The target is a protein from Oribacterium asaccharolyticum that contains an RNA polymerase alpha subunit C-terminal domain, and the sequence used may be just one domain. Its binding site is largely helical and mixes charged and nonpolar side chains. All structures and binding effects here are inferred by computation, not observed.

Target sequence: MEKNLETFTPIEELHLMVRSYECLKRAGVDSVEKLKMLSEEDLANVRNLGRRNIVDIQRKLAEREEKNANEGNSVQNADEKC

Starting antibody Fv: VH: QVQLQESGPGLVKPSETLSLTCTVSGGPLKSLLYYWGWIRQPPGKGLEWIGSISLSGTAYYNPSLKSRVTISVDTSKNQFSLKMNSMTAADTAVYYCARLRKYFSPDDDYPDPGFVNYWGQGTLVTVSS VL: QSALTQPPSVSGAPGQRVAISCTGSSANIGAGYAVHWYQQLPRTAPKLLIYGNSKRPSGVPDRFSGSQSGTSASLVITGLQPEDEADYFCQSYDSSLKAVVFGTGTKVTVL

A model of the two together, with the target as the first chain:
């Protein structure tokens, strides 16, 4: 677990499709941290989420994970150039 | 950071059952993005995927091994396990536990099974009489 | 036979370019399944090197690059260095086998 698990990242930061955003908010999933705690089965049980929405949610999470890792490396590389 | 550590016996007699456990630290097993799997490598040889499991409990096995392999999950201990029956000398290998990350191609409505982004340290299992 | 075939070995002098092929079929790479690459240093676990055909995870130098065309993929190492001496494996998914498949492996030797 990350040492900062108690942080709150609004679900809006994932830039989800409108239906995905609305369905997650209605289900009480209002943060990236809460979304990460769901299983695929939990996500499939969210009312009105279709398969395309579920895959897009997962893609956006994956993209965010990759961006966060690259920002750490970019900071190290920037220090090197200075 | 996520770490995976294999545990279990290093020596197994022919025809007996191998039982290995992977302990995951630095992150939970429950995830929308990952499968948890086992891969083996005979000494000096290549890599062979044994199988993977999602937290929904759906397991996927290499068909060449499927009849004798079971992968299971214990979320309370943050562990997943491998059982392999009817071990023979041909099963002597380093066994790795692994976290596989789903790969989401652009415009694809179905993620492919993905890649291994974390490997365990590996544990040598020797099958010997 | 193996679903993904690699040359057993390639070699190059420091600073040179080497390329490792990964030859698949219409059931795997040709079906659109991405190719991933792993580096395995002697007596260590493999390490992810390239994923999604060409993406580098954090910490992998940009002298490593991957590409895919048709039913095959390629890993290129430019500016070859002594620490690049290792085994390299490609990996994909095969829809006919319903299995994750690894390439046969390539030993890179730095002369």
């Amino acid at each position: 677990m990350e040492k900062n698990l108690e942080t709150f990242t609004p679900i809006e930061e994932l830039h989800l499709m409108v239906r995905s955003y609305e369905c997650l908010k209605r289900a009480g999933v209002d943060s990236v941290e809460k979304l990460k705690m769901l299983s695929e089965e939990d996500l499939a049980n969210v009312r009105n989420l279709g398969r395309r929405n579920i895959v897009d949610i997962q893609r956006k999470l994956a993209e965010r994970e990759e961006k966060n890792a690259n920002e750490g490396n970019s900071v190290q590389n920037a220090d090197e150039k200075c | 950071q996520v770490q995976l550590q294999e545990s279990g016996p290093g020596l197994v007699k022919p025809s007996e059952t191998l039982s290995l456990t992977c302990t995951v630290s630095g992150g939970p097993l429950k995830s929308l993005l990952y499968y948890w799997g086992w891969i083996r490598q005979p000494p000096g040889k290549g890599l062979e995927w044994i199988g993977s499991i999602s937290l929904s409990g759906t397991a996927y096995y290499n068909p060449s091994l499927k009849s004798r392999v079971t992968i299971s999950v214990d979320t309370s201990k943050n562990q997943f396990s491998l059982k392999m029956n009817s071990m023979t000398a041909a099963d002597t290998a380093v066994y790795y536990c692994a976290r596989l990350r789903k790969y989401f191609s652009p415009d694809d409505d179905y993620p492919d099974p993905g890649f291994v982004n974390y490997w365990g340290q590996g544990t040598l299992v020797t099958v010997s009489s | 036979q193996s679903a993904l075939t690699q040359p057993p070995s390639v070699s190059g002098a420091p600073g040179q370019r080497v390329a490792i092929s990964c030859t698949g079929s219409s059931a795997n790479i040709g079906a659109g399944y991405a190719v991933h690459w792993y580096q395995q240093l002697p007596r260590t676990a493999p390490k992810l090197l390239i994923y999604g055909n060409s993406k580098r995870p954090s910490g992998v130098p940009d002298r490593f690059s991957g590409s895919q065309s048709g039913t095959s993929a390629s890993l290129v190492i430019t500016g070859l260095q002594p620490e690049d001496e290792a085994d390299y494996f490609c990996q994909s998914y095969d829809s006919s086998l319903k299995a994750v498949v690894f390439g046969t492996g390539t030993k890179v030797t730095v002369l």

The site spans Leu35 to Leu43, including a loop at Leu38 and Ser39, and helical residues from Arg51 to Asn70. Target residues have no prefix, while H: and L: mark the antibody's heavy and light chains, each numbered sequentially. Every mutant is made from the best design so far and compared with it.

Problem: L:Ser58, in CDR-L2, hydrogen-bonds to Asn73. What does L:Ser58Gln do?

Solution: The mutant ranks about the same and is not kept. Glutamine retains the bond and packs against Asn73, and H:Asp109 gains a backbone hydrogen bond to Arg51. Either polar side chain seems adequate here.

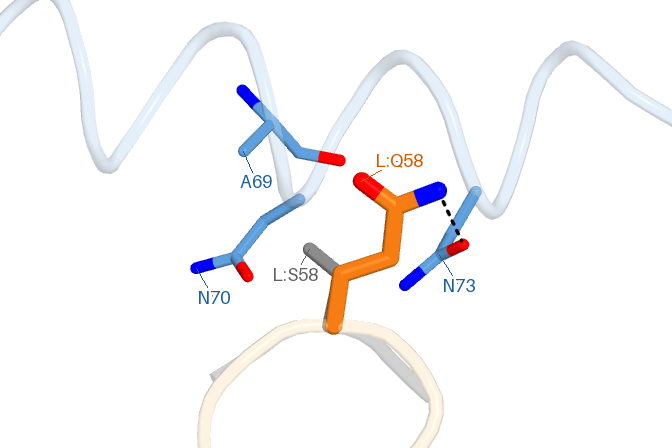
L:Ser58Gln near Ala69, Asn70 and Asn73, with the old side chain gray, the new one orange and target residues blue. In every panel, a dashed line is a polar contact in that particular model; the discussion ignores those that don't recur across predictions.

Problem: H:Ser31, in CDR-H1, grazes Leu38, and H:Asp108, in CDR-H3, hydrogen-bonds to Arg59 through its backbone. How do H:Ser31Gly and H:Asp108Ser fare together?

Solution: The modelled interaction gets stronger, and both are carried forward. Glycine makes no lasting contact, while serine keeps the backbone bond, which needs no acidic side chain. H:Lys102 gains a hydrogen bond to Gln58, and H:Lys30 loses contacts with Met37, Leu38 and Ser39. Neither replacement can be credited alone.

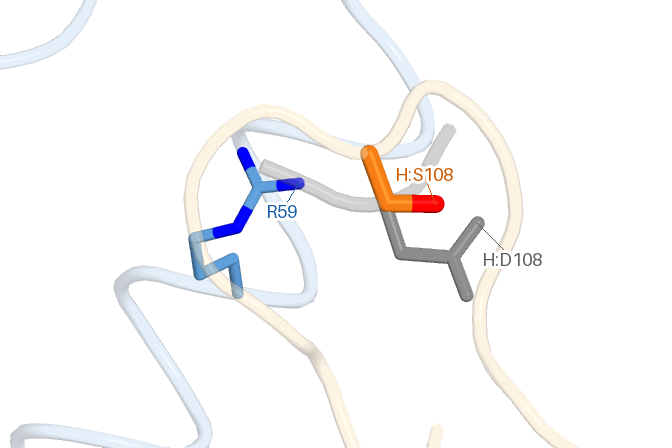
H:Asp108Ser beside Arg59.

Problem: H:Leu32 packs against Leu35, Ser39 and Leu43, and H:Phe104 against Val55, Gln58, Arg59 and Ala62. What follows from H:Leu32Gln with H:Phe104Glu?

Solution: This pair scores far below the best design so far and is dropped. The complex cannot be modelled reliably. Polar groups probably suit these partly nonpolar surfaces poorly, though either replacement could be responsible.

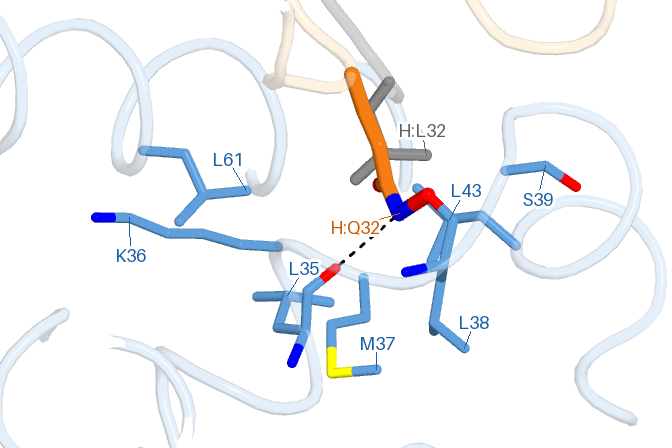
H:Leu32Gln with Leu35, Lys36, Met37, Leu38, Ser39, Leu43 and Leu61.

Problem: The framework residue L:Tyr51 lies against Glu66. How does L:Tyr51Met compare?

Solution: The two rank about level, so tyrosine stays. Methionine also packs on Glu66, suggesting that the contact needs neither a ring nor a hydroxyl.

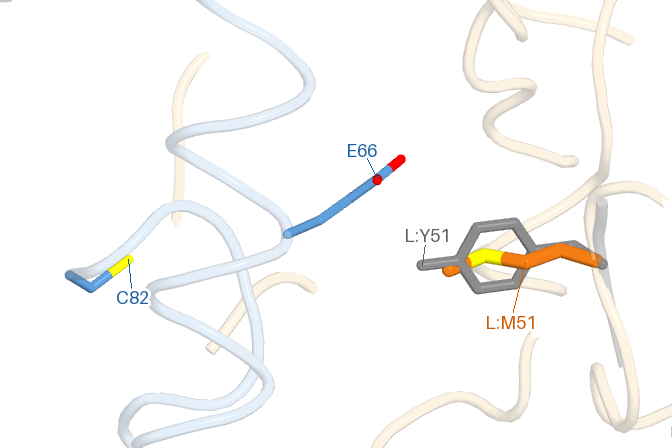
L:Tyr51Met with Glu66 and Cys82.

Problem: H:Pro28, in CDR-H1, has no consistent contact with the target. Does H:Pro28Met change the ranking?

Solution: Hardly, and proline remains. Methionine reaches Met37, a compatible nonpolar partner, but the added packing appears to count for little.

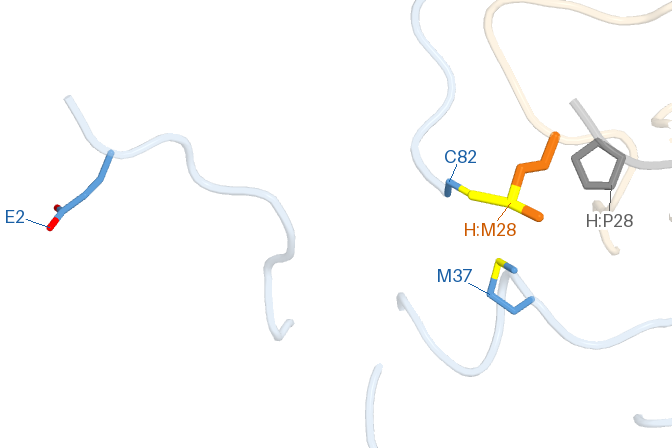
H:Pro28Met with Glu2, Met37 and Cys82.

Problem: H:Leu33 rests on Gln58, Leu61 and Ala62, while H:Tyr110 packs against Arg51 and hydrogen-bonds to it. What happens with H:Leu33Tyr and H:Tyr110Asp?

Solution: The mutant ranks far lower and is discarded. No dependable binding arrangement emerges. Tyrosine may be too bulky for the leucine's place on the helix, but aspartate's effect cannot be separated from it.

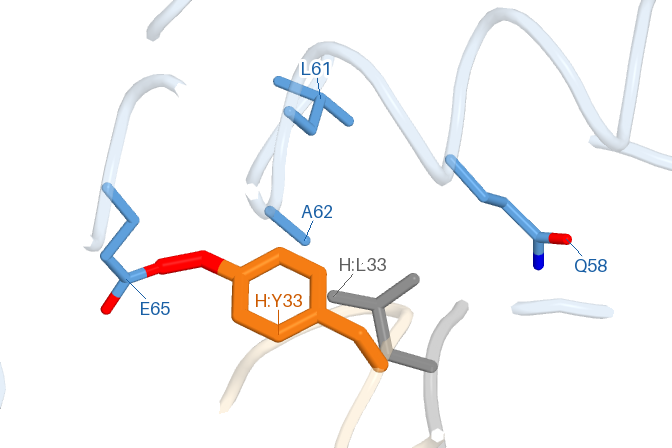
H:Leu33Tyr with Gln58, Leu61, Ala62 and Glu65.

Problem: L:Tyr51 packs on Glu66. What does the larger ring of L:Tyr51Trp bring?

Solution: The modelled interaction is essentially unchanged, and tyrosine is retained. Tryptophan packs on Glu66 too, while the antibody shifts and H:Ser56 meets Glu41. Extra bulk seems to be accommodated without benefit.

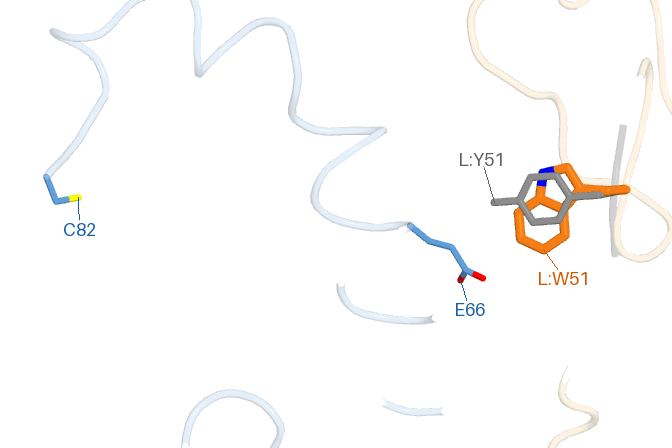
L:Tyr51Trp with Glu66 and Cys82.

Problem: H:Leu55, in CDR-H2, only brushes Glu40. What is the effect of H:Leu55Ala?

Solution: It scores above the best design so far and takes its place. Alanine has no stable target contact, but H:Pro28 now packs on Met37, and H:Lys30 on Met37 and Leu38. Removing a nonpolar group near an acid may let neighbouring CDR-H1 settle more closely.

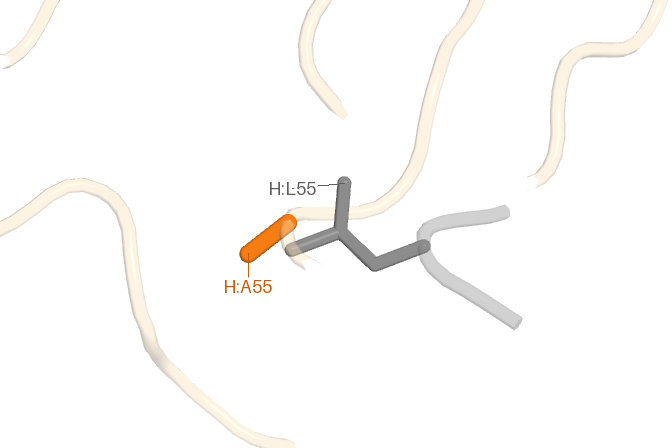
H:Leu55Ala, with no target residue close enough to draw.

Problem: H:Gly31 lightly touches Lys36 and Leu38, and H:Asp109 packs against Arg52 and forms a salt bridge with it. Where do H:Gly31Ser and H:Asp109Thr leave the design?

Solution: It ranks lower, so neither is adopted. Serine skims Leu38, Ser39 and Glu40, and threonine skims Val55 and Arg59. The antibody shifts: H:Leu32 gains contacts with Leu38, Ser39 and Gln58 but loses its backbone bond to Lys36, and H:Pro28 and H:Lys30 leave Met37. The missing salt bridge is a plausible cause, though serine may contribute.

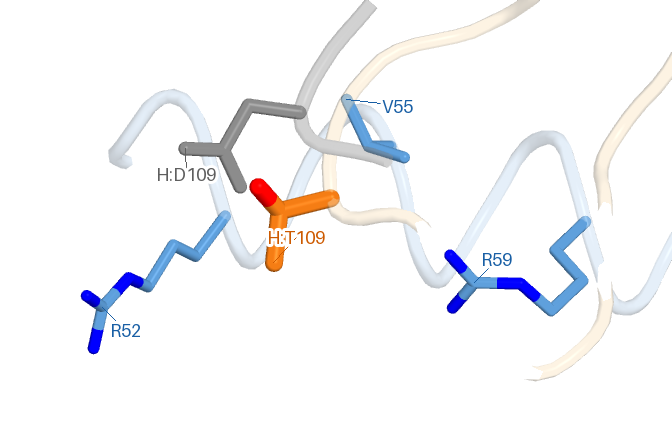
H:Asp109Thr with Arg52, Val55 and Arg59.

Problem: H:Tyr110 packs on Arg51 and hydrogen-bonds to it. How does H:Tyr110Ser fare?

Solution: It scores about the same and is set aside. Serine merely grazes Val55, and H:Lys30 loses its packing on Met37. The Arg51 contact looks dispensable, so losing it probably does not explain the earlier result of H:Leu33Tyr with H:Tyr110Asp.

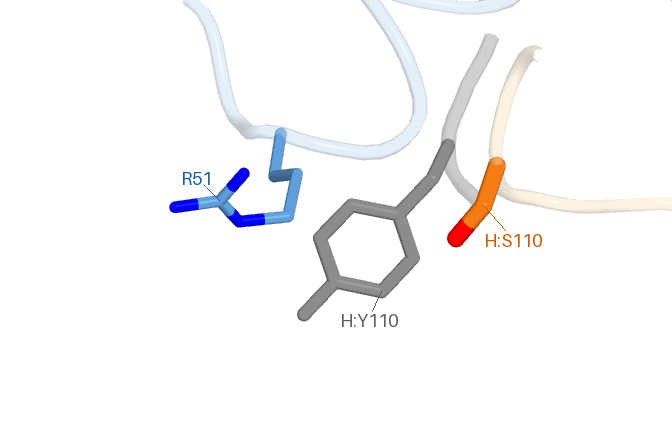
H:Tyr110Ser beside Arg51.

Problem: H:Ser105, in CDR-H3, makes a backbone hydrogen bond to Arg59. What comes of H:Ser105Pro?

Solution: The ranking holds steady, and serine stays. Proline makes only faint contact with Arg59, so the bond may add little, or a stiffer loop may offset its loss.

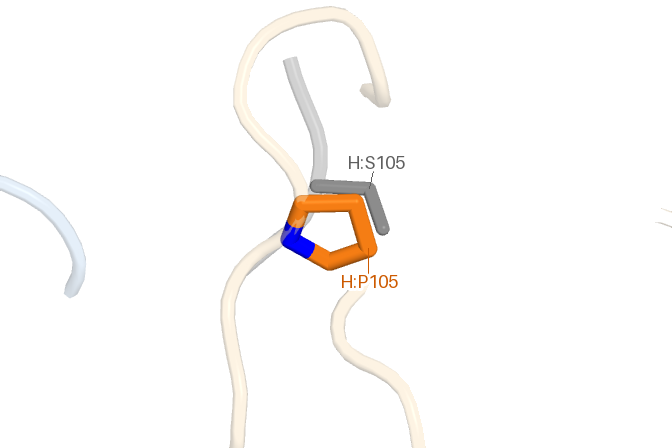
H:Ser105Pro, with no target residue near enough to show.

Problem: L:Tyr51 rests against Glu66. How does the ring of L:Tyr51His compare?

Solution: The modelled interaction gets weaker, and the mutant is dropped. Histidine scarcely reaches Glu66. H:Leu32 gains packing on Leu38 but loses its Lys36 backbone bond, and contacts of H:Lys30 with Met37 and H:Arg101 with the Ala62 backbone disappear. A smaller, more polar ring probably packs less well than tyrosine, methionine or tryptophan.

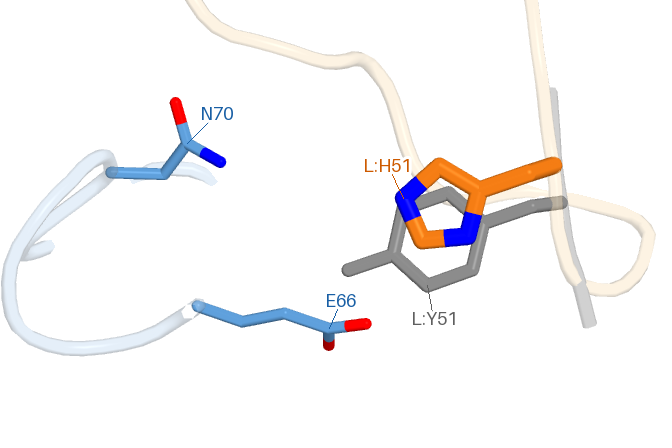
L:Tyr51His with Glu66 and Asn70.

Problem: H:Gly26, in CDR-H1, makes no regular target contact. What does H:Gly26Leu do?

Solution: It ranks about level and is not carried forward. Leucine also finds no partner, suggesting that this position lies outside the interface. H:Lys30 loses packing on Leu38, and H:Tyr110 its hydrogen bond to Arg51, at no evident cost.

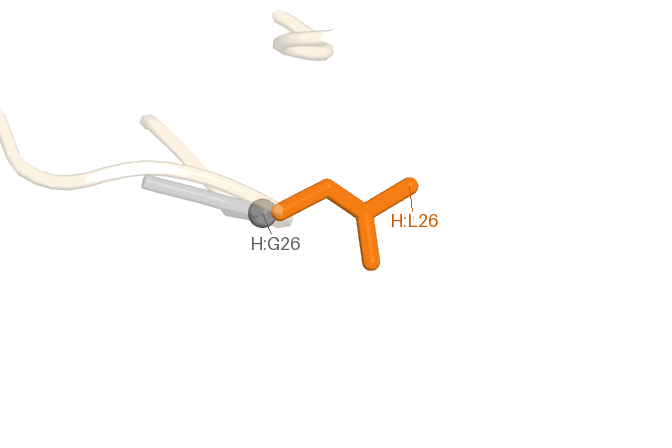
H:Gly26Leu, with no target residue within drawing range.

Problem: With L:Tyr51 packed on Glu66, what is the result of L:Tyr51Glu?

Solution: The mutant scores below the best design so far, so tyrosine remains. The new glutamate sits near Glu66, where like charges probably repel. H:Leu33 gains packing on Glu65, while H:Leu32 loses its backbone bond to Lys36.

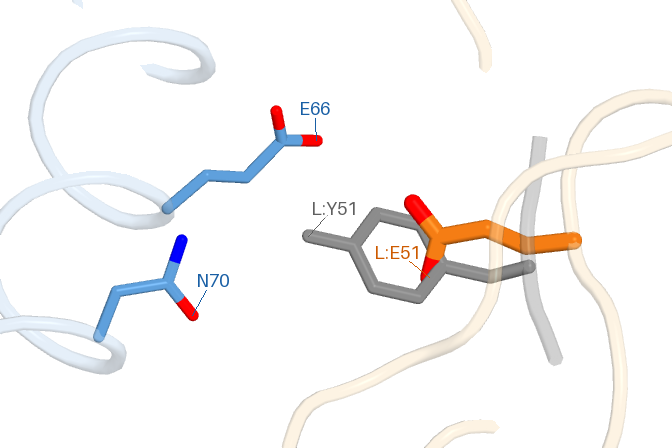
L:Tyr51Glu with Glu66 and Asn70.

Problem: H:Gly31 lies in light contact with Lys36 and Leu38. How does H:Gly31Gln fare?

Solution: It ranks far higher and becomes the best design so far. Yet glutamine only brushes Lys36, Met37 and Leu38, and H:Arg101 loses its hydrogen bond to the Ala62 backbone. These contacts do not explain so large a gain.

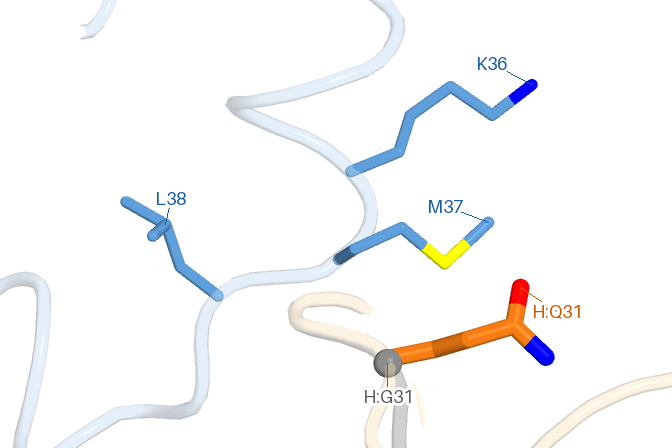
H:Gly31Gln with Lys36, Met37 and Leu38.

Problem: H:Leu32 packs on Leu35, Glu40, Leu43 and Gln58, and its backbone bonds to those of Lys36 and Leu38. H:Pro111 grazes Val55. What follows from H:Leu32Ser with H:Pro111Tyr?

Solution: The modelled interaction gets far weaker, and both are discarded. Serine keeps the Leu38 bond and packs on Ser39, Glu40 and Gln58, but loses Leu35, Leu43 and the Lys36 bond. Tyrosine skims Glu40, Val55 and Gln58. L:Tyr51 gains a hydrogen bond to Glu66, while H:Tyr35 loses its bond to Glu40, H:Lys102 its packing there, and H:Lys30 its packing on Leu38. Lost nonpolar packing is a likely cause, although replacing proline could also disturb CDR-H3.

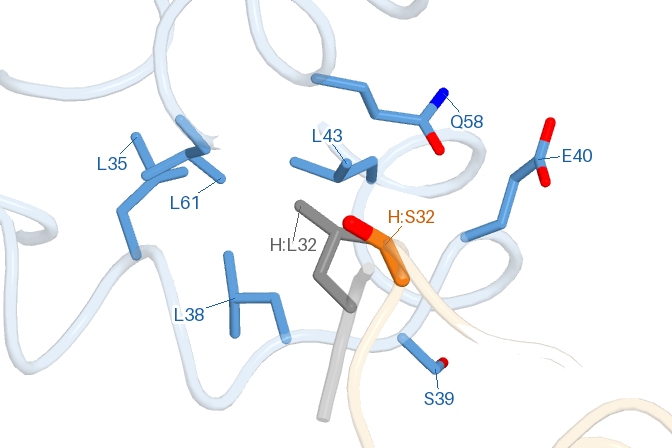
H:Leu32Ser with Leu35, Leu38, Ser39, Glu40, Leu43, Gln58 and Leu61.

Problem: H:Leu32 sits against Leu35, Glu40, Leu43 and Gln58, with backbone bonds to Lys36 and Leu38, and L:Tyr51 lies on Glu66. What do H:Leu32Glu and L:Tyr51Arg do together?

Solution: They score far below the best design so far and are not kept. The complex has no trustworthy modelled arrangement. Arginine could in principle pair with Glu66, whereas a glutamate among leucines and beside Glu40 is probably costly, but the effects are not isolated.

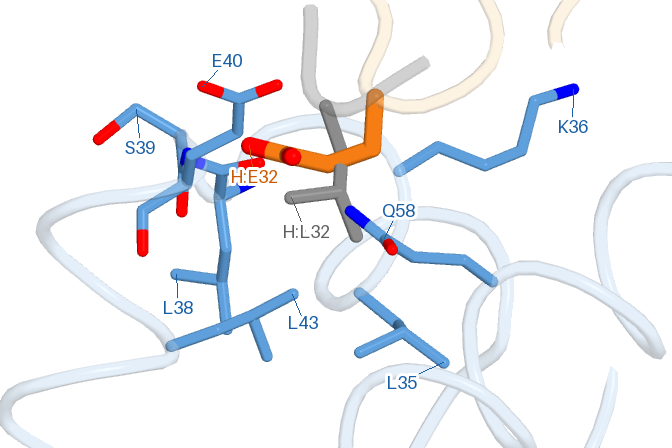
H:Leu32Glu with Leu35, Lys36, Leu38, Ser39, Glu40, Leu43 and Gln58.

The best design overall differs from the start by H:Ser31Gln, reached by way of glycine, H:Leu55Ala and H:Asp108Ser. It ranks far higher than the starting antibody, and its interface is predicted with confidence.

Final design: VH: QVQLQESGPGLVKPSETLSLTCTVSGGPLKQLLYYWGWIRQPPGKGLEWIGSISASGTAYYNPSLKSRVTISVDTSKNQFSLKMNSMTAADTAVYYCARLRKYFSPDSDYPDPGFVNYWGQGTLVTVSS VL: QSALTQPPSVSGAPGQRVAISCTGSSANIGAGYAVHWYQQLPRTAPKLLIYGNSKRPSGVPDRFSGSQSGTSASLVITGLQPEDEADYFCQSYDSSLKAVVFGTGTKVTVL

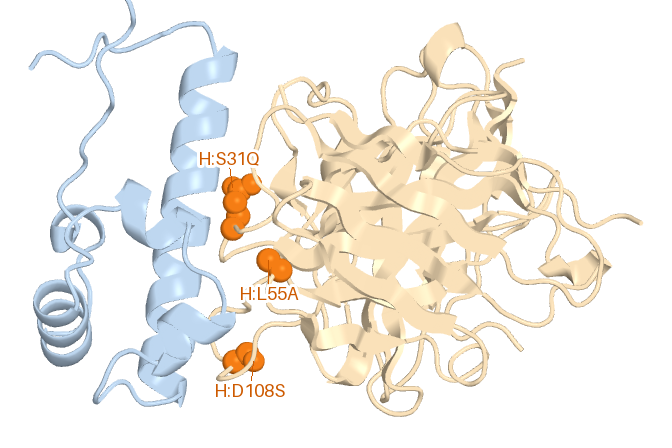
The whole final complex, with the target pale blue, the binder pale orange and side chains that differ from the start as orange spheres.

The predictions favor a nonpolar core supplied by the heavy chain. H:Leu32 packs against Leu35 and Leu43 while its backbone bonds to Lys36 and Leu38, and H:Leu33 and H:Phe104 cover the helix around Gln58 and Ala62. Every mutant that alters these residues ranks far lower, though each carries a second replacement. Around the core, the modelled charges are complementary: H:Lys30 pairs with Asp42, H:Lys102 with Glu40, and H:Arg101 and L:Lys55 with Glu66.

The predictions also favor glutamine at H:31, a small alanine at H:55 and a sizeable, fairly nonpolar side chain at L:51. More tentatively, they support serine at H:108, whose backbone meets Arg59, and aspartate at H:109 beside Arg52. H:26, H:28, H:105, H:110 and L:58 each tolerate a replacement without gain. They argue against polar or charged side chains at H:32, histidine or glutamate at L:51 and, less certainly, an acid at H:104 or extra bulk at H:33.